Side-chain changes in a nanobody designed against ParE

A tryptophan on a helix of the plasmid stabilization protein ParE, from Sphingomonadales, was the most distinctive residue of the target site, set among aliphatic and charged side chains. The binder was a nanobody (VHH) of 112 residues. All structures and binding outcomes described here were predicted by a computer model, and none was measured.

Target sequence: MPEGYASELQRRCVIHLVLRPRARRDLANIWLYTADRWGTDHADAYVASINAEMDRILAFPQSGSRVVGLPDDYRKIRSGSHRAIYRWTDAELIVVRVVHAREDVAEDWATE

Starting nanobody: EVQLVESGGGLVQAGGSLRLSCVASGITYNTFFEAWYRQPPGNERDWVATIISEIIVYADSVKGRFTVSRDNAKNTLYLQMNSLEPEDTATYYCWDLLRAIWGQGTLVTVSS

This is the structural model for those sequences.
Amino acid sequence: MPEGYASELQRRCVIHLVLRPRARRDLANIWLYTADRWGTDHADAYVASINAEMDRILAFPQSGSRVVGLPDDYRKIRSGSHRAIYRWTDAELIVVRVVHAREDVAEDWATE
Amino acid sequence: EVQLVESGGGLVQAGGSLRLSCVASGITYNTFFEAWYRQPPGNERDWVATIISEIIVYADSVKGRFTVSRDNAKNTLYLQMNSLEPEDTATYYCWDLLRAIWGQGTLVTVSS
């Protein structure tokens, strides 16, 4: 069951997705780059796929890989050519960054 | 469940103006990747404009004539359409990119 949050069963165990301002800018830049190269339909689909992966892990936040150099509640999950860096609480899955998958770990994600 | 509802369509003479609205309801987190699309009768859906956070990008065919804006307090996306031409005749849809949902559409007919 998934995803979509629309299911009535989701009311009983809700962790909801939050994107920090830097993560929103990361997604905007990814969309712009992708649209410039492959068109808006491709960019829409690609960014939607990144978001769908983040939604999928709401039920199981620990499924991502640990990030070297960050506390244990920070994880990463890959989607396409990018990785979402996130942490979570009892109520929220918080996406801190969305970076290119081959990029070295950036040290500027401490901000909200 | 998130729903998008477009309104403001109608019949207008060439050279005229219309303002479309897209109201989002049932939102559990911020919407910041939205778009307007249109489908002319008997044709494929065409991209019109995308708003990503505060960045707005337009299709070449509408630049200078159409303006996107958003009222975040009302979760409403607007499309101001000026200098309308018969070729703008279409059903206009709003799209929430991250949730991958479409509104039901509002018909705009521009008479010559």

Residues are numbered sequentially along each chain, not by an antibody scheme. At the start, nanobody Phe33, Trp47, Thr50, Ile52 and Val57 surrounded target Trp31, while the nanobody's Tyr37 hydrogen-bonded to target Asp44. Each candidate was made from the running best, initially this design.

The first candidate combined F33L+I55V. Phe33 in CDR1 had rested against target Trp31 and Val47, and Ile55 in CDR2 had grazed target Leu32. Predicted binding after these changes was worse than that of the running best. Leu33 kept Val47 but not Trp31, and nanobody Leu98 lost its backbone hydrogen bond to target Asn51. Leucine may have been too small to replace the ring, although neither change was isolated.

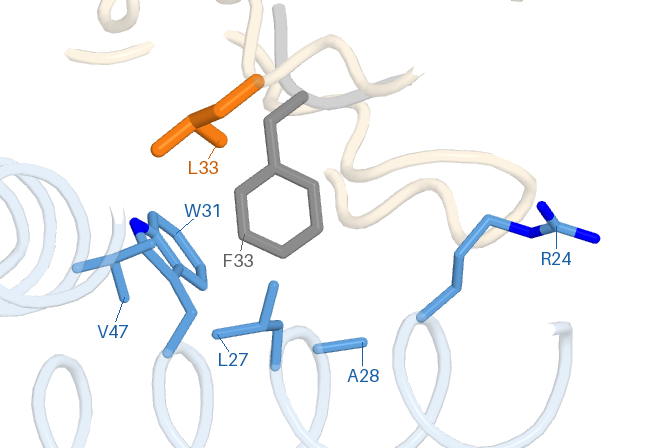
F33L is shown with target Leu27, Trp31 and Val47, with the old side chain gray, the new one orange and target residues blue. Each close-up shows one of several predicted models, with close polar atoms joined by dashes; the description keeps to bonds found in a majority of the models.

In I56L+L97I, Ile56 of CDR2 had made no lasting contact, whereas Leu97 of CDR3 had touched target Asp44 and Val47. This variant was predicted to be the stronger binder and became the running best. Ile97 retained only Asp44. Nanobody Tyr37 gained a hydrogen bond to target Asp41, and nanobody Thr28 and Ile52 reached target His16 and Leu32, respectively, although CDR1 gave up contacts with target Leu19 and Val47. The benefit may have come from a subtle resettling of the interface and could not be assigned to either change.

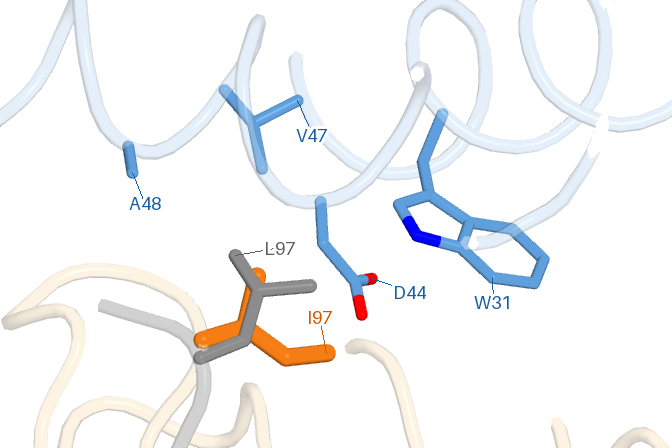
L97I is shown with target Trp31, Asp44, Val47 and Ala48.

Y29Q+L98I altered Tyr29 in CDR1, which had brushed target Leu17, and Leu98 in CDR3, which had lain against target Val47 and Asn51. For this variant, modelled binding probably deteriorated. Gln29 still brushed Leu17, but Ile98 lost Val47 and the backbone hydrogen bond to Asn51. Isoleucine branches next to the backbone, which may have disturbed that bond.

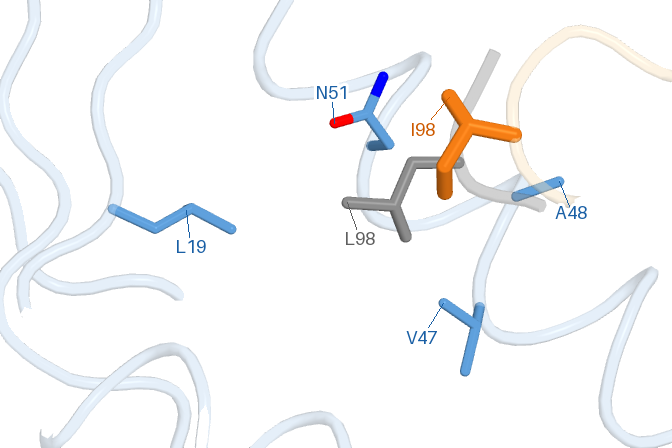
L98I is shown with target Leu19, Val47, Ala48 and Asn51.

I97L+L98F restored leucine at the position beside target Asp44 and enlarged the residue facing target Val47 and Asn51. The model suggested that the pair hindered recognition of ParE. Leu97 stayed on Asp44, while Phe98 kept the old contacts and added target Leu17, Leu19, Leu27 and Met54. Nanobody Phe33, however, left target Ala28. The ring may have displaced its neighbours, or the reversion may have undone an earlier gain.

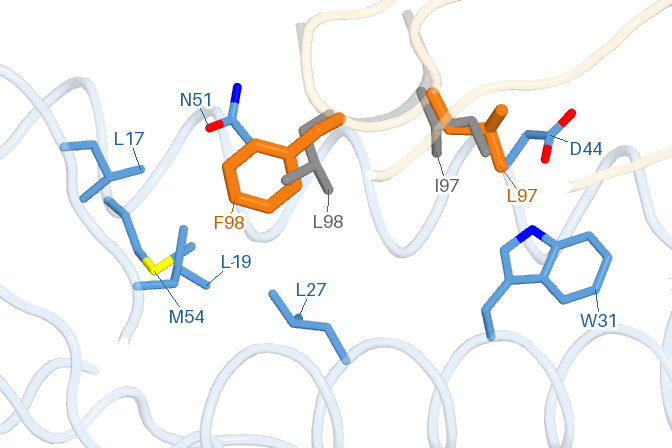
I97L+L98F is shown with target Leu17, Leu19, Leu27, Asp44, Asn51 and Met54.

S53D replaced a CDR2 serine in marginal contact with target Arg24 and Ala28. Computed binding was on par with that of the running best, and the change was not kept. Asp53 formed a salt bridge with Arg24, whose benefit may have been cancelled by the cost of stripping water from the charges.

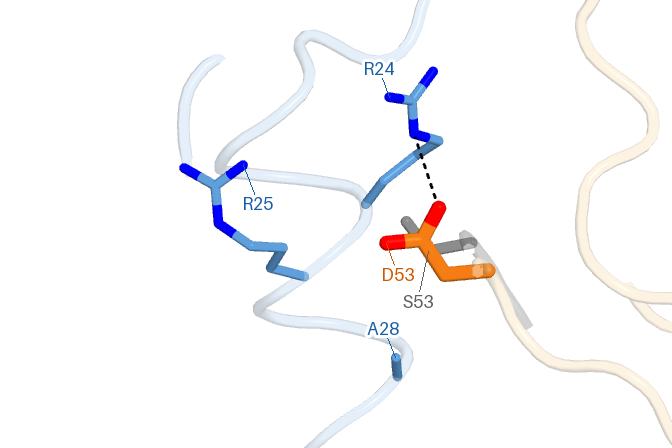
S53D is shown with target Arg24, Arg25 and Ala28.

The L98Y variant exchanged only the leucine lying on target Val47 and Asn51. It was predicted to be much the weaker binder. Tyr98 kept the backbone bond to Asn51 and reached target Leu17 and Leu19 but lost Val47, and nanobody Phe33 again left target Ala28. A bulky ring with a polar hydroxyl probably suited this largely nonpolar patch poorly.

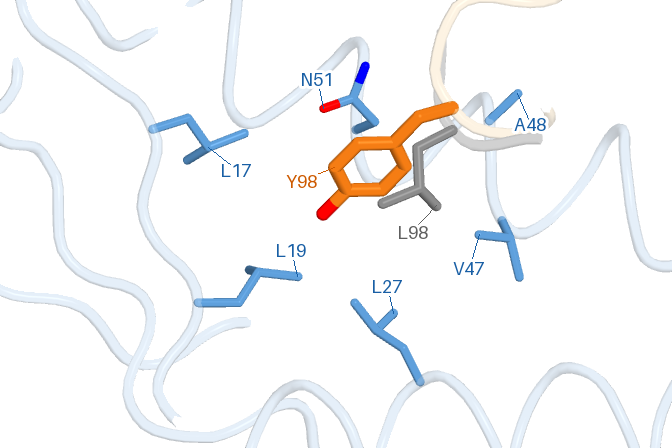
L98Y is shown with target Leu17, Leu19, Val47 and Asn51.

F33G+S53W changed Phe33, which in the running best sat on target Leu27 and Ala28, and Ser53, at the edge of target Arg24 and Ala28. Binding was expected to deteriorate sharply. Gly33 held no stable contact, Trp53 leaned on target Leu19 and Arg24, and the nanobody shifted on the target. Removing one ring and adding another elsewhere could each have unseated it.

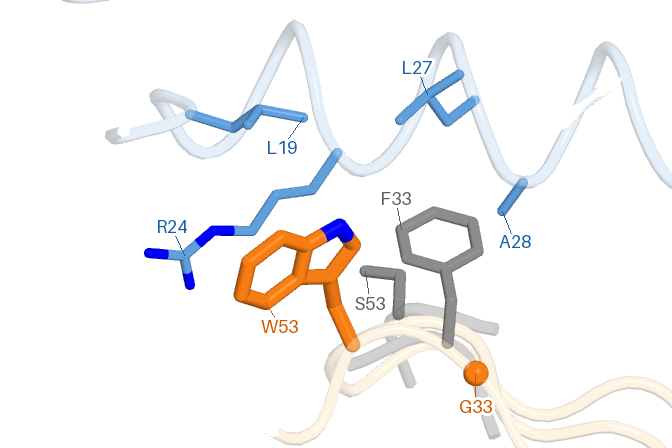
F33G+S53W is shown with target Leu19, Arg24, Leu27 and Ala28.

Y29R+I97H replaced the tyrosine skirting target Leu17 and the isoleucine against target Asp44. The model suggested that these changes greatly hindered recognition. Arg29 made a salt bridge with target Asp55 and His97 a hydrogen bond to Asp44, but CDR1 contacts with target Arg24 and Ala28 disappeared. The new polar pairs apparently did not compensate for the altered packing.

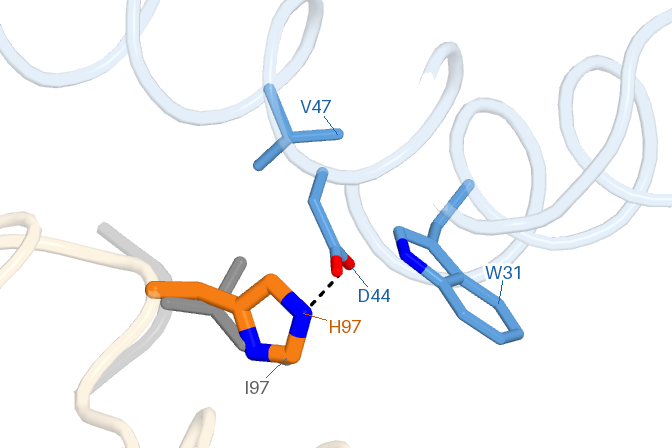
I97H is shown with target Trp31, Asp44 and Val47.

F32E+F33N made adjacent CDR1 residues polar. Phe32 had touched target Arg24, and Phe33 target Leu27 and Ala28. Predicted binding was far worse than that of the running best. Glu32 formed a salt bridge with Arg24, but Asn33 found no steady partner. Uncovering the nonpolar helix surface was the likely cost.

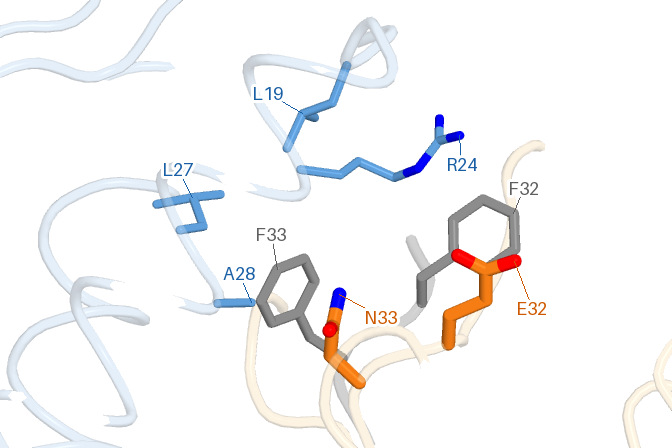
F32E+F33N is shown with target Leu19, Arg24, Leu27 and Ala28.

The Y29S+F32E variant removed the rings that had grazed target Leu17 and rested on target Arg24. It was modelled as neither stronger nor weaker and was not carried forward. Neither new residue engaged ParE consistently. Both rings thus seemed dispensable, which pointed to F33N as the main liability in the preceding candidate.

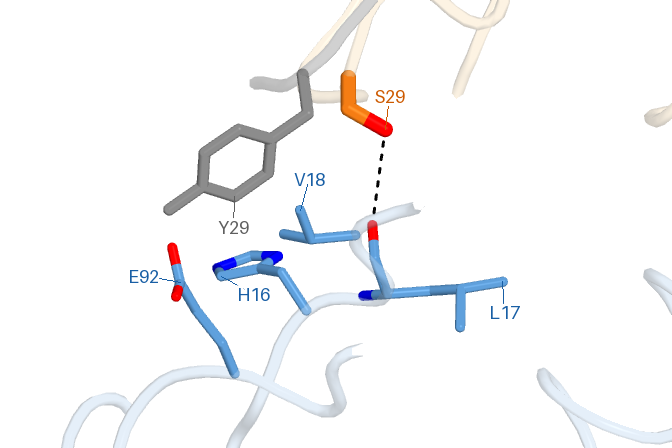
Y29S is shown with target His16, Leu17, Val18 and Glu92.

F32K put a positive charge in place of the ring beside target Arg24. Modelled binding probably persisted about unchanged, and the running best stood. Lys32 still lay along Arg24 despite their like charges, perhaps because water screened them at the rim of the interface.

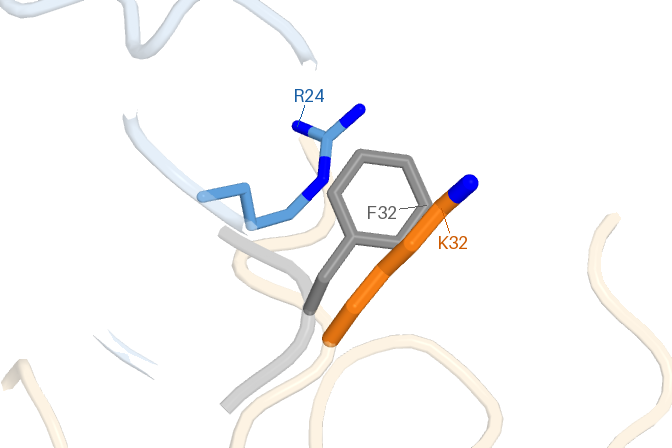
F32K is shown with target Arg24.

I52L+L98V changed Ile52 in CDR2, which had touched target Ala28, Trp31 and Leu32, and Leu98, on target Val47 and Asn51. The model suggested little effect on recognition, and the pair was not adopted. Leu52 kept the same partners, whereas Val98, like isoleucine before it, lost Val47 and the backbone bond to Asn51. Both changes could have been neutral, or their effects could have cancelled.

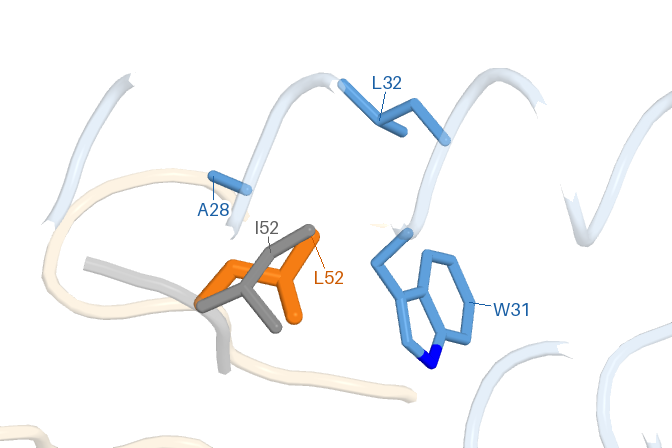
I52L is shown with target Ala28, Trp31 and Leu32.

F33E+I97T introduced polar groups where Phe33 had covered target Leu27 and Ala28 and Ile97 had met target Asp44. Computed binding was far worse than that of the running best. The nanobody moved, bringing Thr97 onto target Val47 and Ala48. Glu33 hydrogen-bonded to target Trp31 but lay near the like charge of Asp44, which lost its hydrogen bond from nanobody Trp95. Repulsion may have compounded the loss of the ring.

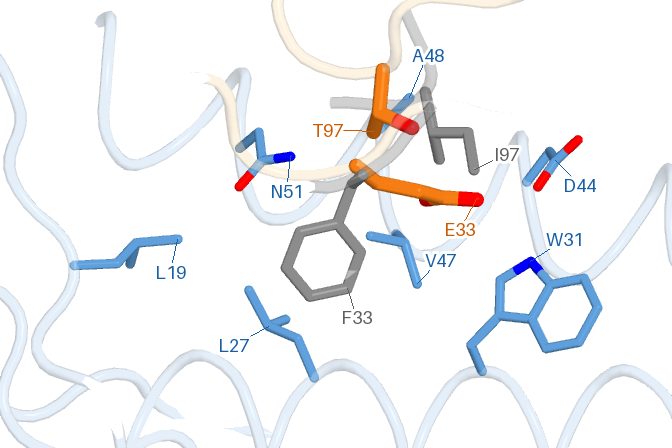
F33E+I97T is shown with target Leu27, Trp31, Asp44, Val47 and Ala48.

The I52H+I97L variant altered the isoleucine against target Ala28, Trp31 and Leu32 and the one against target Asp44. It was predicted to be by far the weaker binder. The model could not place it reliably, so no contacts could be read. A polar ring on that hydrophobic patch seemed a likelier cause than the return to the starting Leu97.

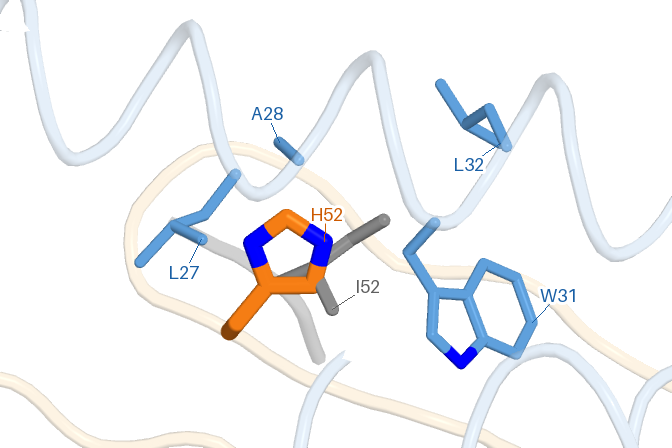
I52H is shown with target Leu27, Ala28, Trp31 and Leu32.

Y29F removed the hydroxyl from the tyrosine that had lightly touched target Leu17. Binding was expected to remain much the same, and the change was not retained. Phe29 made no persistent contact, consistent with a peripheral position. The nanobody also shifted, for reasons the contacts did not explain.

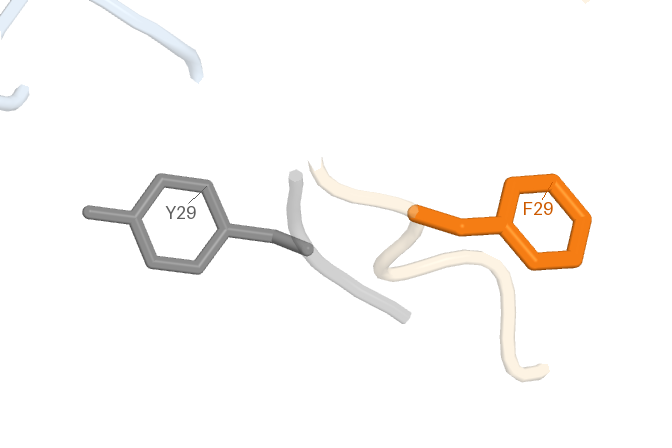
Y29F is shown with the old binder laid onto the new pose and no target residue near enough to draw.

I52L alone changed the branching of the side chain on target Ala28, Trp31 and Leu32. The model suggested that it enhanced recognition, and this candidate became the running best. Leu52 had the same partners, so a better fit of shape was plausible but unproven. Nanobody Thr31 replaced Phe32 against target Arg24, and the links to target His16 and Asp41 were lost, suggesting that neither was essential. The result also implied that L98V had earlier offset this gain.

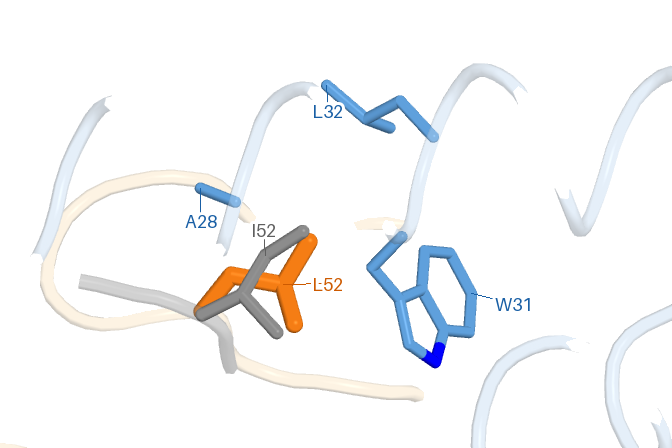
I52L is shown beside target Ala28, Trp31 and Leu32.

F33S put a small polar residue in place of the ring on target Leu27 and Ala28. Predicted binding was far worse than that of the running best. Ser33 had no lasting contact, nanobody Leu52 left target Leu32, and nanobody Leu98 lost its backbone bond to target Asn51. Phe33 therefore appeared to help seat the other loops as well.

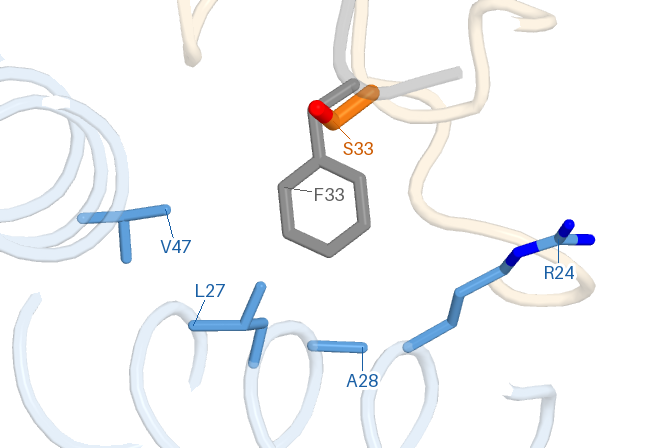
F33S is shown with target Arg24, Leu27, Ala28 and Val47.

The T50I+L52P variant changed Thr50 in CDR2, which had touched target Trp31, and Leu52, on target Ala28, Trp31 and Leu32. It was computed to be much the weaker binder. No dependable bound arrangement emerged. Proline lacks a backbone amide hydrogen and may have distorted CDR2, although crowding by Ile50 could not be excluded.

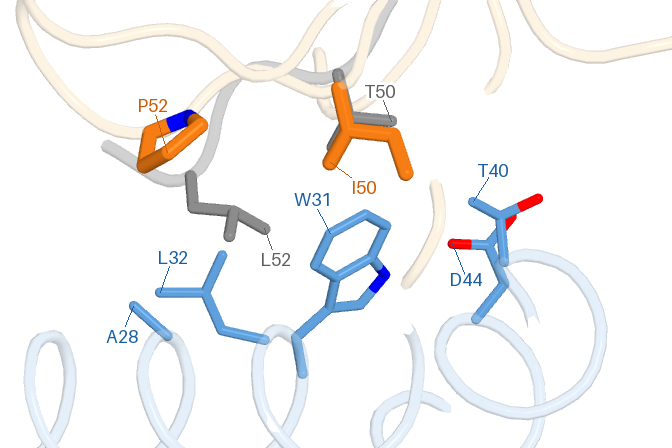
T50I+L52P, laid onto the earlier design's pose, is shown with target Ala28, Trp31, Leu32, Thr40 and Asp44.

F33E alone placed an acid where the ring had covered target Leu27 and Ala28. Binding was predicted to deteriorate severely. Glu33 formed a salt bridge with target Arg24, while nanobody Ile97 moved from target Asp44 to Val47 and nanobody Leu98 lost its contact with that valine. An ion pair was apparently no substitute for aromatic packing here.

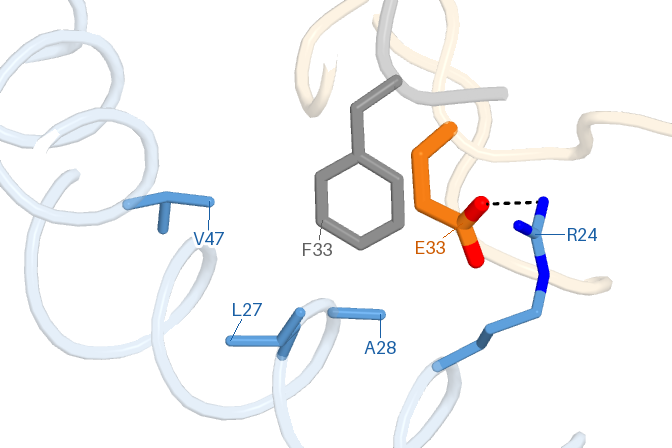
F33E is shown with target Arg24, Leu27, Ala28 and Val47.

The best design overall carried I52L+I56L+L97I. It was predicted to bind far better than the starting nanobody, and its interface was modelled with confidence.

Final nanobody: EVQLVESGGGLVQAGGSLRLSCVASGITYNTFFEAWYRQPPGNERDWVATILSEILVYADSVKGRFTVSRDNAKNTLYLQMNSLEPEDTATYYCWDILRAIWGQGTLVTVSS

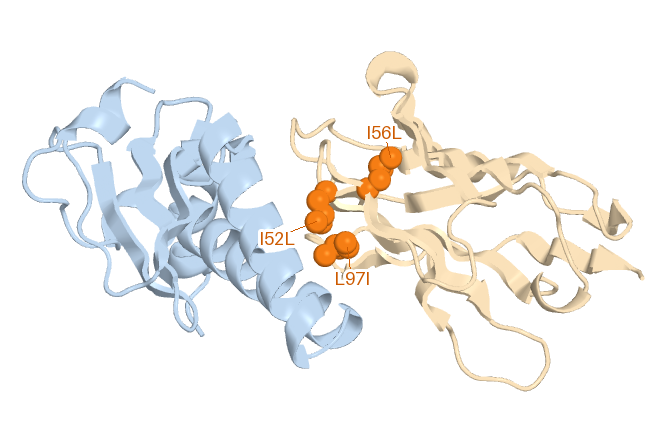
The whole final complex is shown with ParE pale blue, the nanobody pale orange and the side chains that differ from the start as orange spheres.

The predictions favored a binder that covered target Leu27, Ala28, Trp31, Leu32 and Val47 with closely fitted hydrophobic side chains. In the nanobody, this meant phenylalanine at position 33, where every candidate with a replacement fared worse, and leucine at 52. Leucine was also preferred at 98, where beta-branched residues lost the backbone bond to target Asn51 and aromatic candidates fared worse despite their wider reach. Isoleucine at 97 was favored in combination with Leu56. Around this core, the final model showed hydrogen bonds from nanobody Tyr37 and Trp95 to target Asp44, and from nanobody Asn30 to target Leu19 and Arg24, although these nanobody residues were never varied.

Nanobody positions 29 and 32 appeared tolerant, and no candidate with an added salt bridge to target Arg24 or Asp55 improved predicted binding. The predictions argued against small or polar residues at 33, rings at 98 and, on the evidence of paired changes only, histidine or proline at 52 and polar residues at 97. They favored keeping the central phenylalanine and refining the shape of the aliphatic side chains around it.